Mutating a minibinder against a helix-turn-helix transcriptional regulator

The target was a helix-turn-helix transcriptional regulator from Eubacteriales, possibly a single domain of it: MDYIQIGRRIRNIRKSKNMTQEKLAEIVDISLTHMSHIETGSTKLSLPVLAKISRALHTSTDELLFGKAQPLSPVTLNRIAELFEHCSARDICIMTDILLATKATLDKNR

The starting design was a 75-residue minibinder: SFADGLSPEERRETRQNILVVLRILRALILQRFRSGKASPEERREFIAMFDRALELARPFFSEEEREVLREPLRN

Backbone model:
């Protein structure tokens, strides 16, 4: 896990809500010193603490860990969803396996 | 594994592309769950499929990272 990037995202979201570091540490029930180290990426961040921070900031652990999802246009996303509307869970499973195998092959042939 | 032959830059790009695919797949599964169109059996099949996709992606994501990706499907 990239603790420096996670800490940066935590600080940015906290600041956007006009929340002090002290207030966030209080909500999460950790020391101010520990919260400071989390935000600078100078300490290991456990999943339980990450989950508490995500709830306090009204965001997801996914977004804190990986960042915001790259946006697909609403038109493109809706077209993909429509295709999947008519597919069984088995069909979607097959398509996913094909996509992952295809990417692996493309990477080998670069 | 096929990941062993990748440069650090190629590995980073492959990881990012796989992450995009996994997030899209998960969003489509969650949309199906929210629509009420998935039976309990279909829900189990979708979750099992996502777990297989995470296993295939294991060279690029830690166990902790895969758990974070899986968590929204649990409820």
């Amino acid at each position: 896990m990239d603790y420096i990037q996670i800490g940066r995202r935590i600080r940015n979201i906290r600041k956007s809500k006009n929340m002090t570091q002290e207030k966030l540490a209080e909500i999460v029930d950790i020391s101010l010193t520990h919260m400071s180290h989390i935000e600078t990426g100078s300490t290991k961040l456990s999943l339980p603490v990450l989950a508490k921070i995500s709830r306090a900031l009204h965001t997801s652990t996914d977004e804190l860990l990986f960042g915001k999802a790259q946006p697909l246009s609403p038109v493109t996303l809706n077209r993909i969803a429509e295709l999947f509307e008519h597919c069984s869970a088995r069909d979607i499973c097959i398509m996913t396996d094909i996509l992952l195998a295809t990417k692996a092959t493309l990477d080998k042939n670069r | 594994s096929f990941a062993d032959g990748l440069s650090p830059e190629e590995r980073r790009e492959t990881r990012q592309n796989i992450l995009v695919v996994l997030r899209i797949l998960r969003a489509l599964i969650l949309q199906r769950f929210r629509s009420g169109k998935a039976s309990p059996e279909e829900r189990r099949e979708f979750i099992a499929m996502f777990d297989r996709a995470l296993e295939l992606a294991r060279p690029f994501f830690s166990e902790e990272e895969r758990e974070v990706l899986r968590e929204p499907l649990r409820n």

All structures and changes in binding came from computation, and none was measured.

The site was mostly helical. The binder's first helix ran past target Lys103, Leu100 and Phe84, and set two arginines against target Asp62. Its second helix lay on target Ala89 and Ile92, while its third covered a hydrophobic patch around target Leu47, Leu65 and Phe66. Each candidate carried binder mutations made on the baseline, meaning the best design so far.

With tryptophan in place of Phe2, the complex was predicted to be about equally stable. Either ring at this loop position rested on target Ala104, so the larger one found nothing new. The starting design remained the baseline.

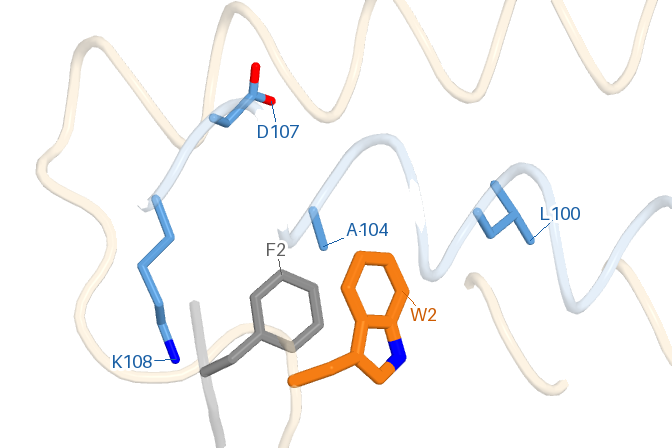
Tryptophan in place of Phe2, with the old side chain gray, the new one orange, and target Leu100, Ala104, Asp107 and Lys108 blue. Throughout, dashed lines are the polar contacts of just the one model drawn; the text goes by what most predictions agree on, which may be fewer bonds.

For aspartate in place of both Ile18 and Glu64, the prediction was improved binding. In the first helix, Ile18 had touched target Leu100, whereas Asp18 formed a salt bridge with target Lys103. In the third, Asp64 kept the contact with target Leu47 and added target Met1. Elsewhere, binder Glu67 reached target Leu47, while binder Glu13 and Thr14 lost a salt bridge and a hydrogen bond, respectively. The new charge pair was a plausible source of the gain, though the mutations were not separated. Both entered the baseline.

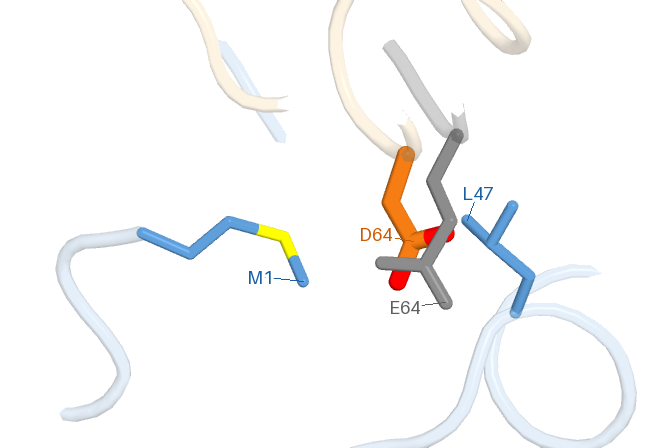
Aspartate in place of Glu64, with target Met1 and Leu47.

Predicted binding with leucine in place of Val68 was far weaker. The valine had sat in the third helix against target Thr61, Asp62 and Leu65, and the mutant could not be placed reliably on the target. Leucine is also hydrophobic but reaches farther, so I suspect it lacked room.

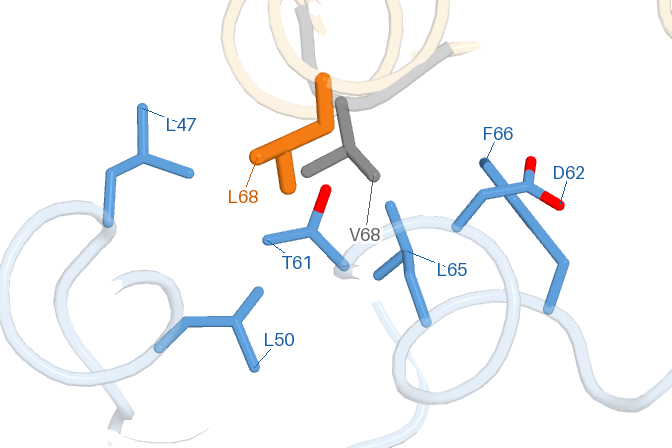
Leucine in place of Val68, with target Thr61, Asp62, Leu65 and Phe66.

A candidate was built with lysine in place of Arg26, leucine in place of Phe61 and phenylalanine in place of Leu69, and it was predicted to be much the weaker binder. Arg26 had paired with target Asp62, and the other two had pressed against target Phe66. No dependable model of the complex emerged. Preserving charge and hydrophobic character was apparently insufficient, though no single mutation could be blamed.

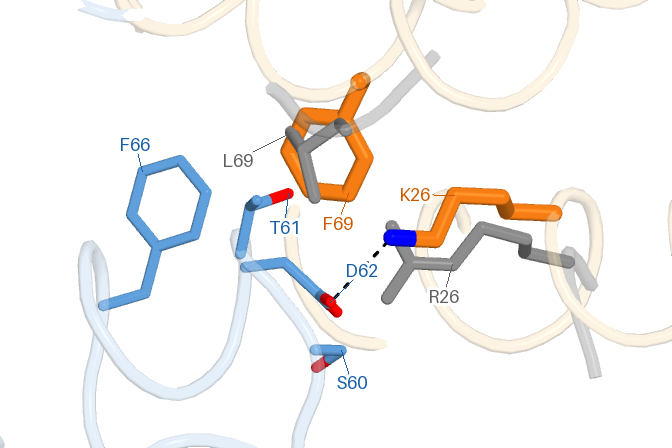
Phenylalanine in place of Leu69 and lysine in place of Arg26, with target Asp62 and Phe66.

As far as predicted binding went, glutamine in place of Arg26 was highly detrimental. Glutamine can form hydrogen bonds but lacks the charge for the salt bridge from the first helix to target Asp62. This mutation alone left the binder's position uncertain, suggesting that the bridge was an anchor.

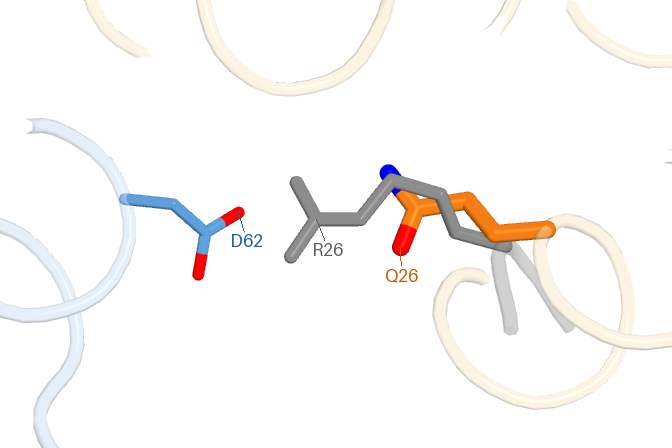
Glutamine in place of Arg26, with target Asp62.

With lysine in place of Leu19, glutamate in place of Ser62 and histidine in place of Glu67, the modelled complex was far less stable. The original residues had respectively covered target Phe66, grazed target Met1 and leaned on target Leu47. There was no trustworthy new structure, but putting a charge against the target's aromatic ring was one likely cost.

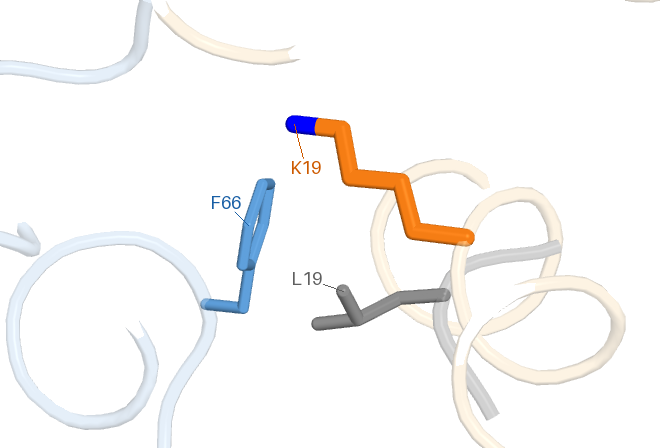
Lysine in place of Leu19, with target Phe66.

For phenylalanine in place of Leu28 and glutamine in place of both Leu56 and Glu65, the prediction was weakened binding. Leu28 had touched target Ile80, while the bulkier ring lay on target Ala81, Phe84 and Ile92. Gln56 stayed against target Leu100 and added a hydrogen bond to its backbone, and Gln65 lost target Met1. Binder Asp18 also came near the like charge of target Asp107. The added contacts apparently failed to offset the costs.

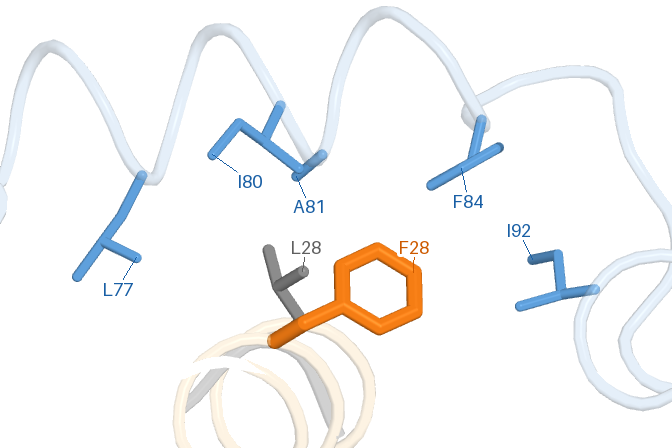
Phenylalanine in place of Leu28, with target Ile80, Ala81, Phe84 and Ile92.

Computed binding with phenylalanine in place of Arg32, leucine in place of Ser62 and glycine in place of Glu65 was far weaker. Arg32 had hydrogen-bonded to the backbone of target Cys87, which a phenyl ring cannot do. Ser62 had been peripheral, but glycine removed a side chain lying across target Met1, Leu65 and Phe66, and may have loosened the third helix. No convincing arrangement was found to distinguish these effects.

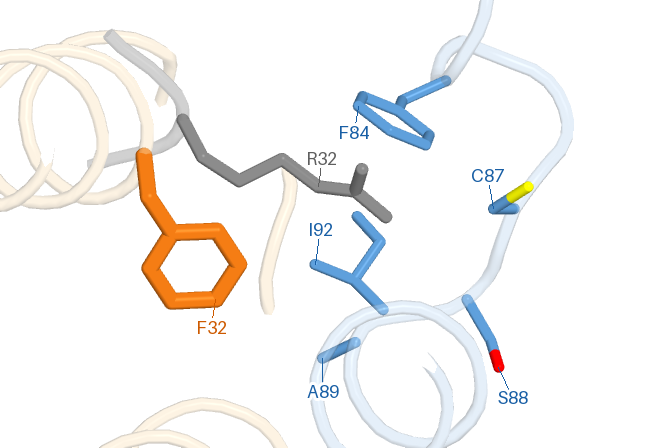
Phenylalanine in place of Arg32, laid onto the earlier design's pose, with target Phe84, Cys87 and Ile92.

The candidate with only leucine in place of Arg32 was predicted to be a weaker binder than the baseline. The hydrogen bond to target Cys87 gave way to nonpolar contacts with target Ala89 and Ile92. The binder shifted, and its Leu56 left target Leu100. Hydrophobic packing seemed a poor substitute for the arginine's hold on the backbone.

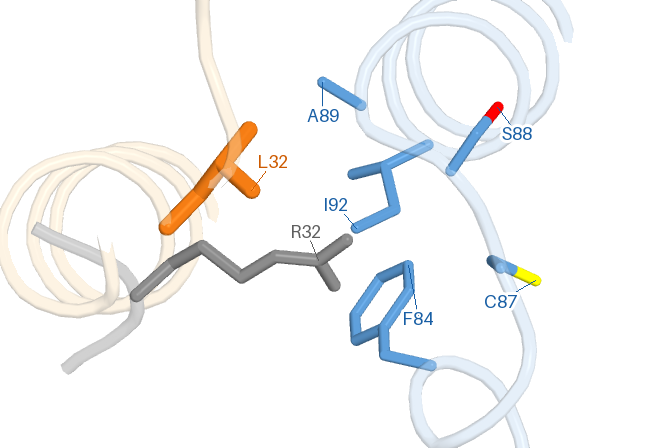
Leucine in place of Arg32, with target Cys87, Ala89 and Ile92.

For predicted binding, leucine in place of both Glu42 and Phe61, with aspartate in place of Glu65, was strongly detrimental. Glu42, in the second helix, had met target Ala89, and the other two had shared target Phe66. Shortening both side chains around that ring may have uncovered it, but the model was too uncertain to tell.

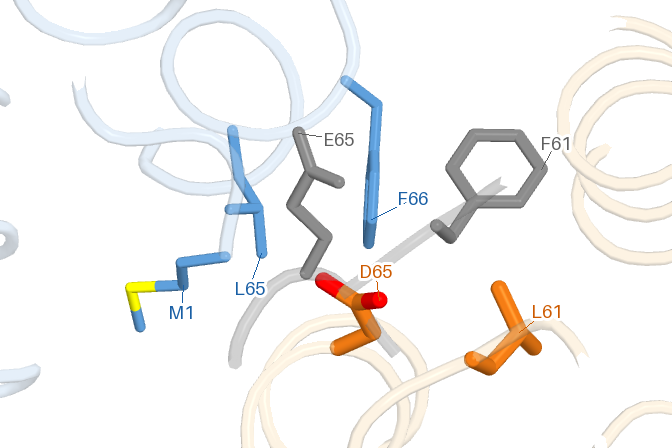
Aspartate in place of Glu65 and leucine in place of Phe61, with target Met1, Leu65 and Phe66.

With tryptophan in place of Phe2, asparagine in place of Asp18 and glycine in place of Leu56, the complex was predicted to be more stable. In the baseline, Phe2 had lain on target Asp107 and Arg110; the tryptophan lay on target Asp107 and Lys108, and binder Glu13 regained its salt bridge with target Arg110. However, Asn18 gave up the bridge to target Lys103, and Gly56 lost target Leu100, so the contacts explained the gain only partly. This candidate became the baseline.

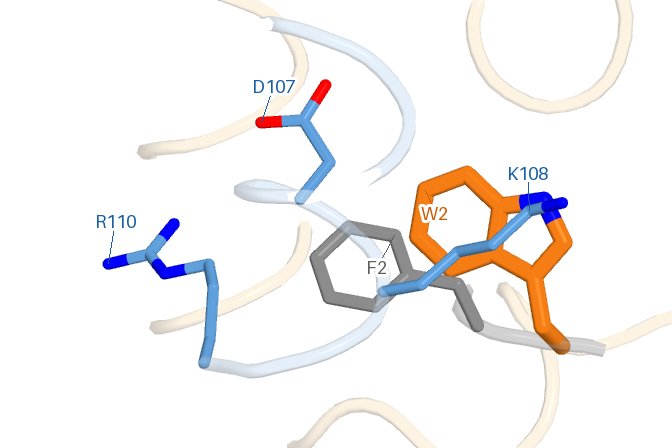
Tryptophan in place of Phe2, with target Asp107, Lys108 and Arg110.

For asparagine in place of Arg32, the prediction was weakened binding. The arginine had hydrogen-bonded to the backbone of target Phe84 and Cys87 and rested on target Ile92, whereas asparagine made no lasting contact. Although polar, it was probably too short to span the gap.

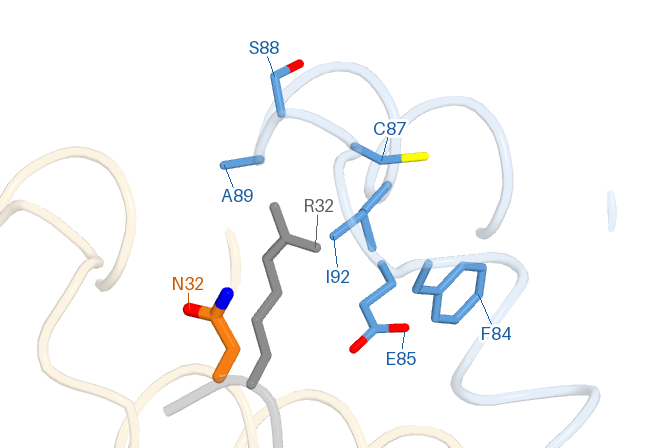
Asparagine in place of Arg32, with target Phe84, Cys87 and Ile92.

Binding with isoleucine in place of Leu19, methionine in place of Arg23 and valine in place of Glu42 was expected to be far weaker. Arg23 had made a salt bridge to target Asp62 and hydrogen bonds to the backbone of target Asp62 and Gly67, none of which methionine can supply. The two beta-branched residues might also have disturbed the helices facing target Phe66 and Ala89. No reliable binding mode emerged, and the cause stayed unresolved.

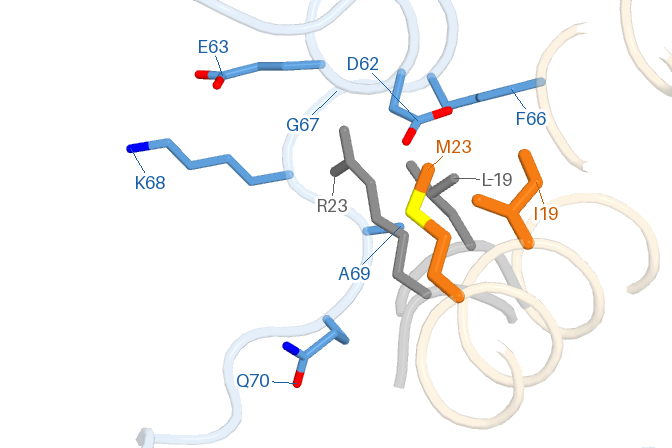
Methionine in place of Arg23 and isoleucine in place of Leu19, with target Asp62, Phe66 and Gly67.

A candidate was built with aspartate in place of Asn18, and it was predicted to be the stronger binder. Asparagine had only brushed target Lys103 and Asp107, while aspartate restored the salt bridge to that lysine. Since the two side chains are similar in size, the attraction probably outweighed repulsion from target Asp107. Binder Ala27 and Leu28 also picked up target Leu77. The mutation was carried into the baseline.

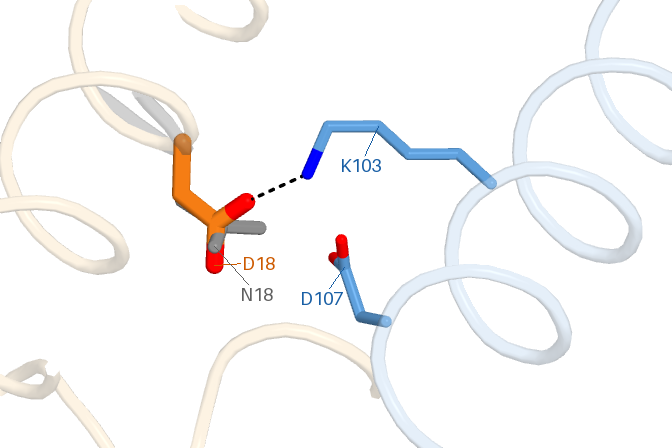
Aspartate in place of Asn18, with target Lys103 and Asp107.

As far as computed binding went, leucine in place of Asp64 with glutamine in place of Glu65 was very detrimental. Leu64 kept target Leu47 and added target Met1, and Gln65 retained all of the glutamate's neighbours, so the contacts did not explain the loss. Removing two negative charges from the third helix may have mattered.

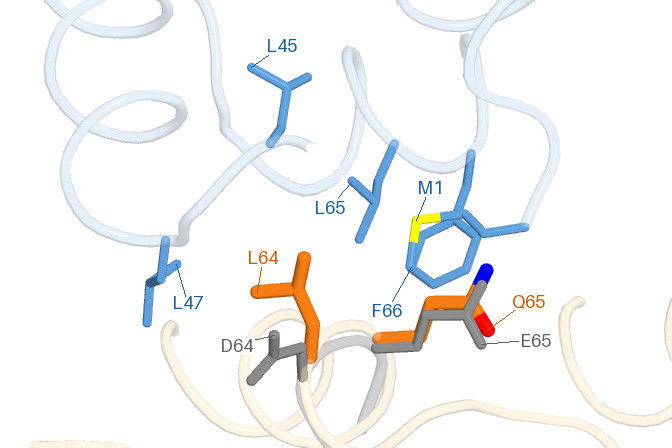
Glutamine in place of Glu65 and leucine in place of Asp64, with target Met1, Leu47, Leu65 and Phe66.

With phenylalanine in place of Leu19, leucine in place of Val68 and asparagine in place of Leu69, the complex was predicted to be far less stable. Both original leucines had touched target Phe66, and the valine had fitted beside target Thr61 and Leu65. The new contacts could not be established. Leu68 had been damaging alone and might have sufficed here, whatever the added bulk and polarity did around the target's ring.

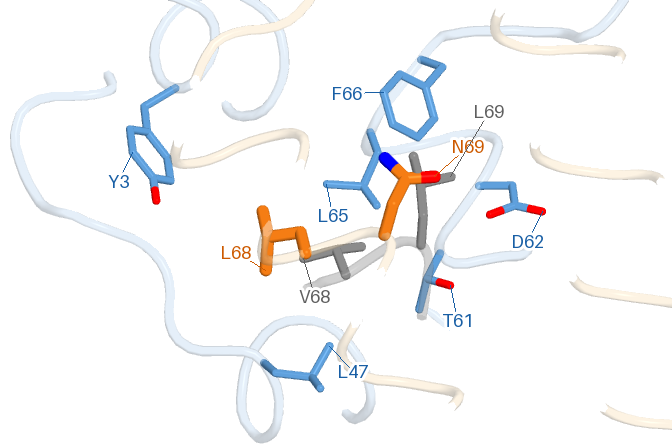
Leucine in place of Val68 and asparagine in place of Leu69, with target Thr61, Asp62, Leu65 and Phe66.

The best design overall carried tryptophan in place of Phe2, glycine in place of Leu56, and aspartate in place of both Ile18 and Glu64: SWADGLSPEERRETRQNDLVVLRILRALILQRFRSGKASPEERREFIAMFDRALEGARPFFSEDEREVLREPLRN

It was predicted to bind far better than the start, and its interface was modelled with confidence.

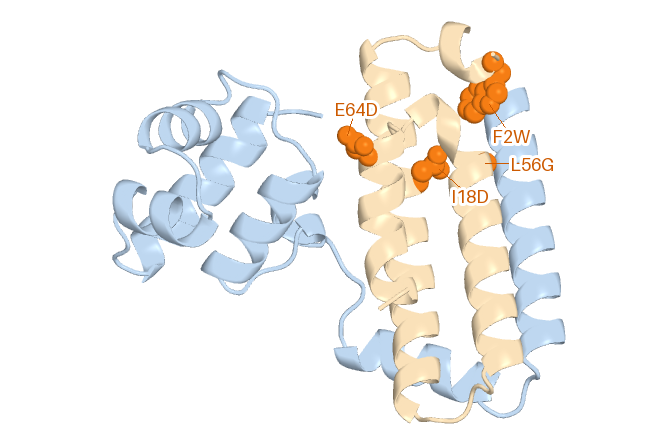
The final complex, with the target pale blue, the binder pale orange and the side chains that differ from the start as orange spheres.

Against this target, the predictions favored a first helix with well-placed charges: aspartate at binder position 18 for target Lys103, arginine at 26 for target Asp62, and arginine at 32 to reach the target backbone at Phe84 and Cys87. Single mutations supported each of these, as well as compact valine over leucine at binder position 68. The predictions also favored keeping binder Arg23 beside target Asp62, and binder Leu19, Phe61, Glu65 and Leu69 around target Phe66, although that evidence came only from combined mutations. Binder Trp2 and Gly56 appeared helpful together, but neither earned separate credit. The changes to avoid were neutralizing the arginines, enlarging Val68 and reshaping the cluster around target Phe66, where even candidates with conservative substitutions were predicted to bind much more weakly.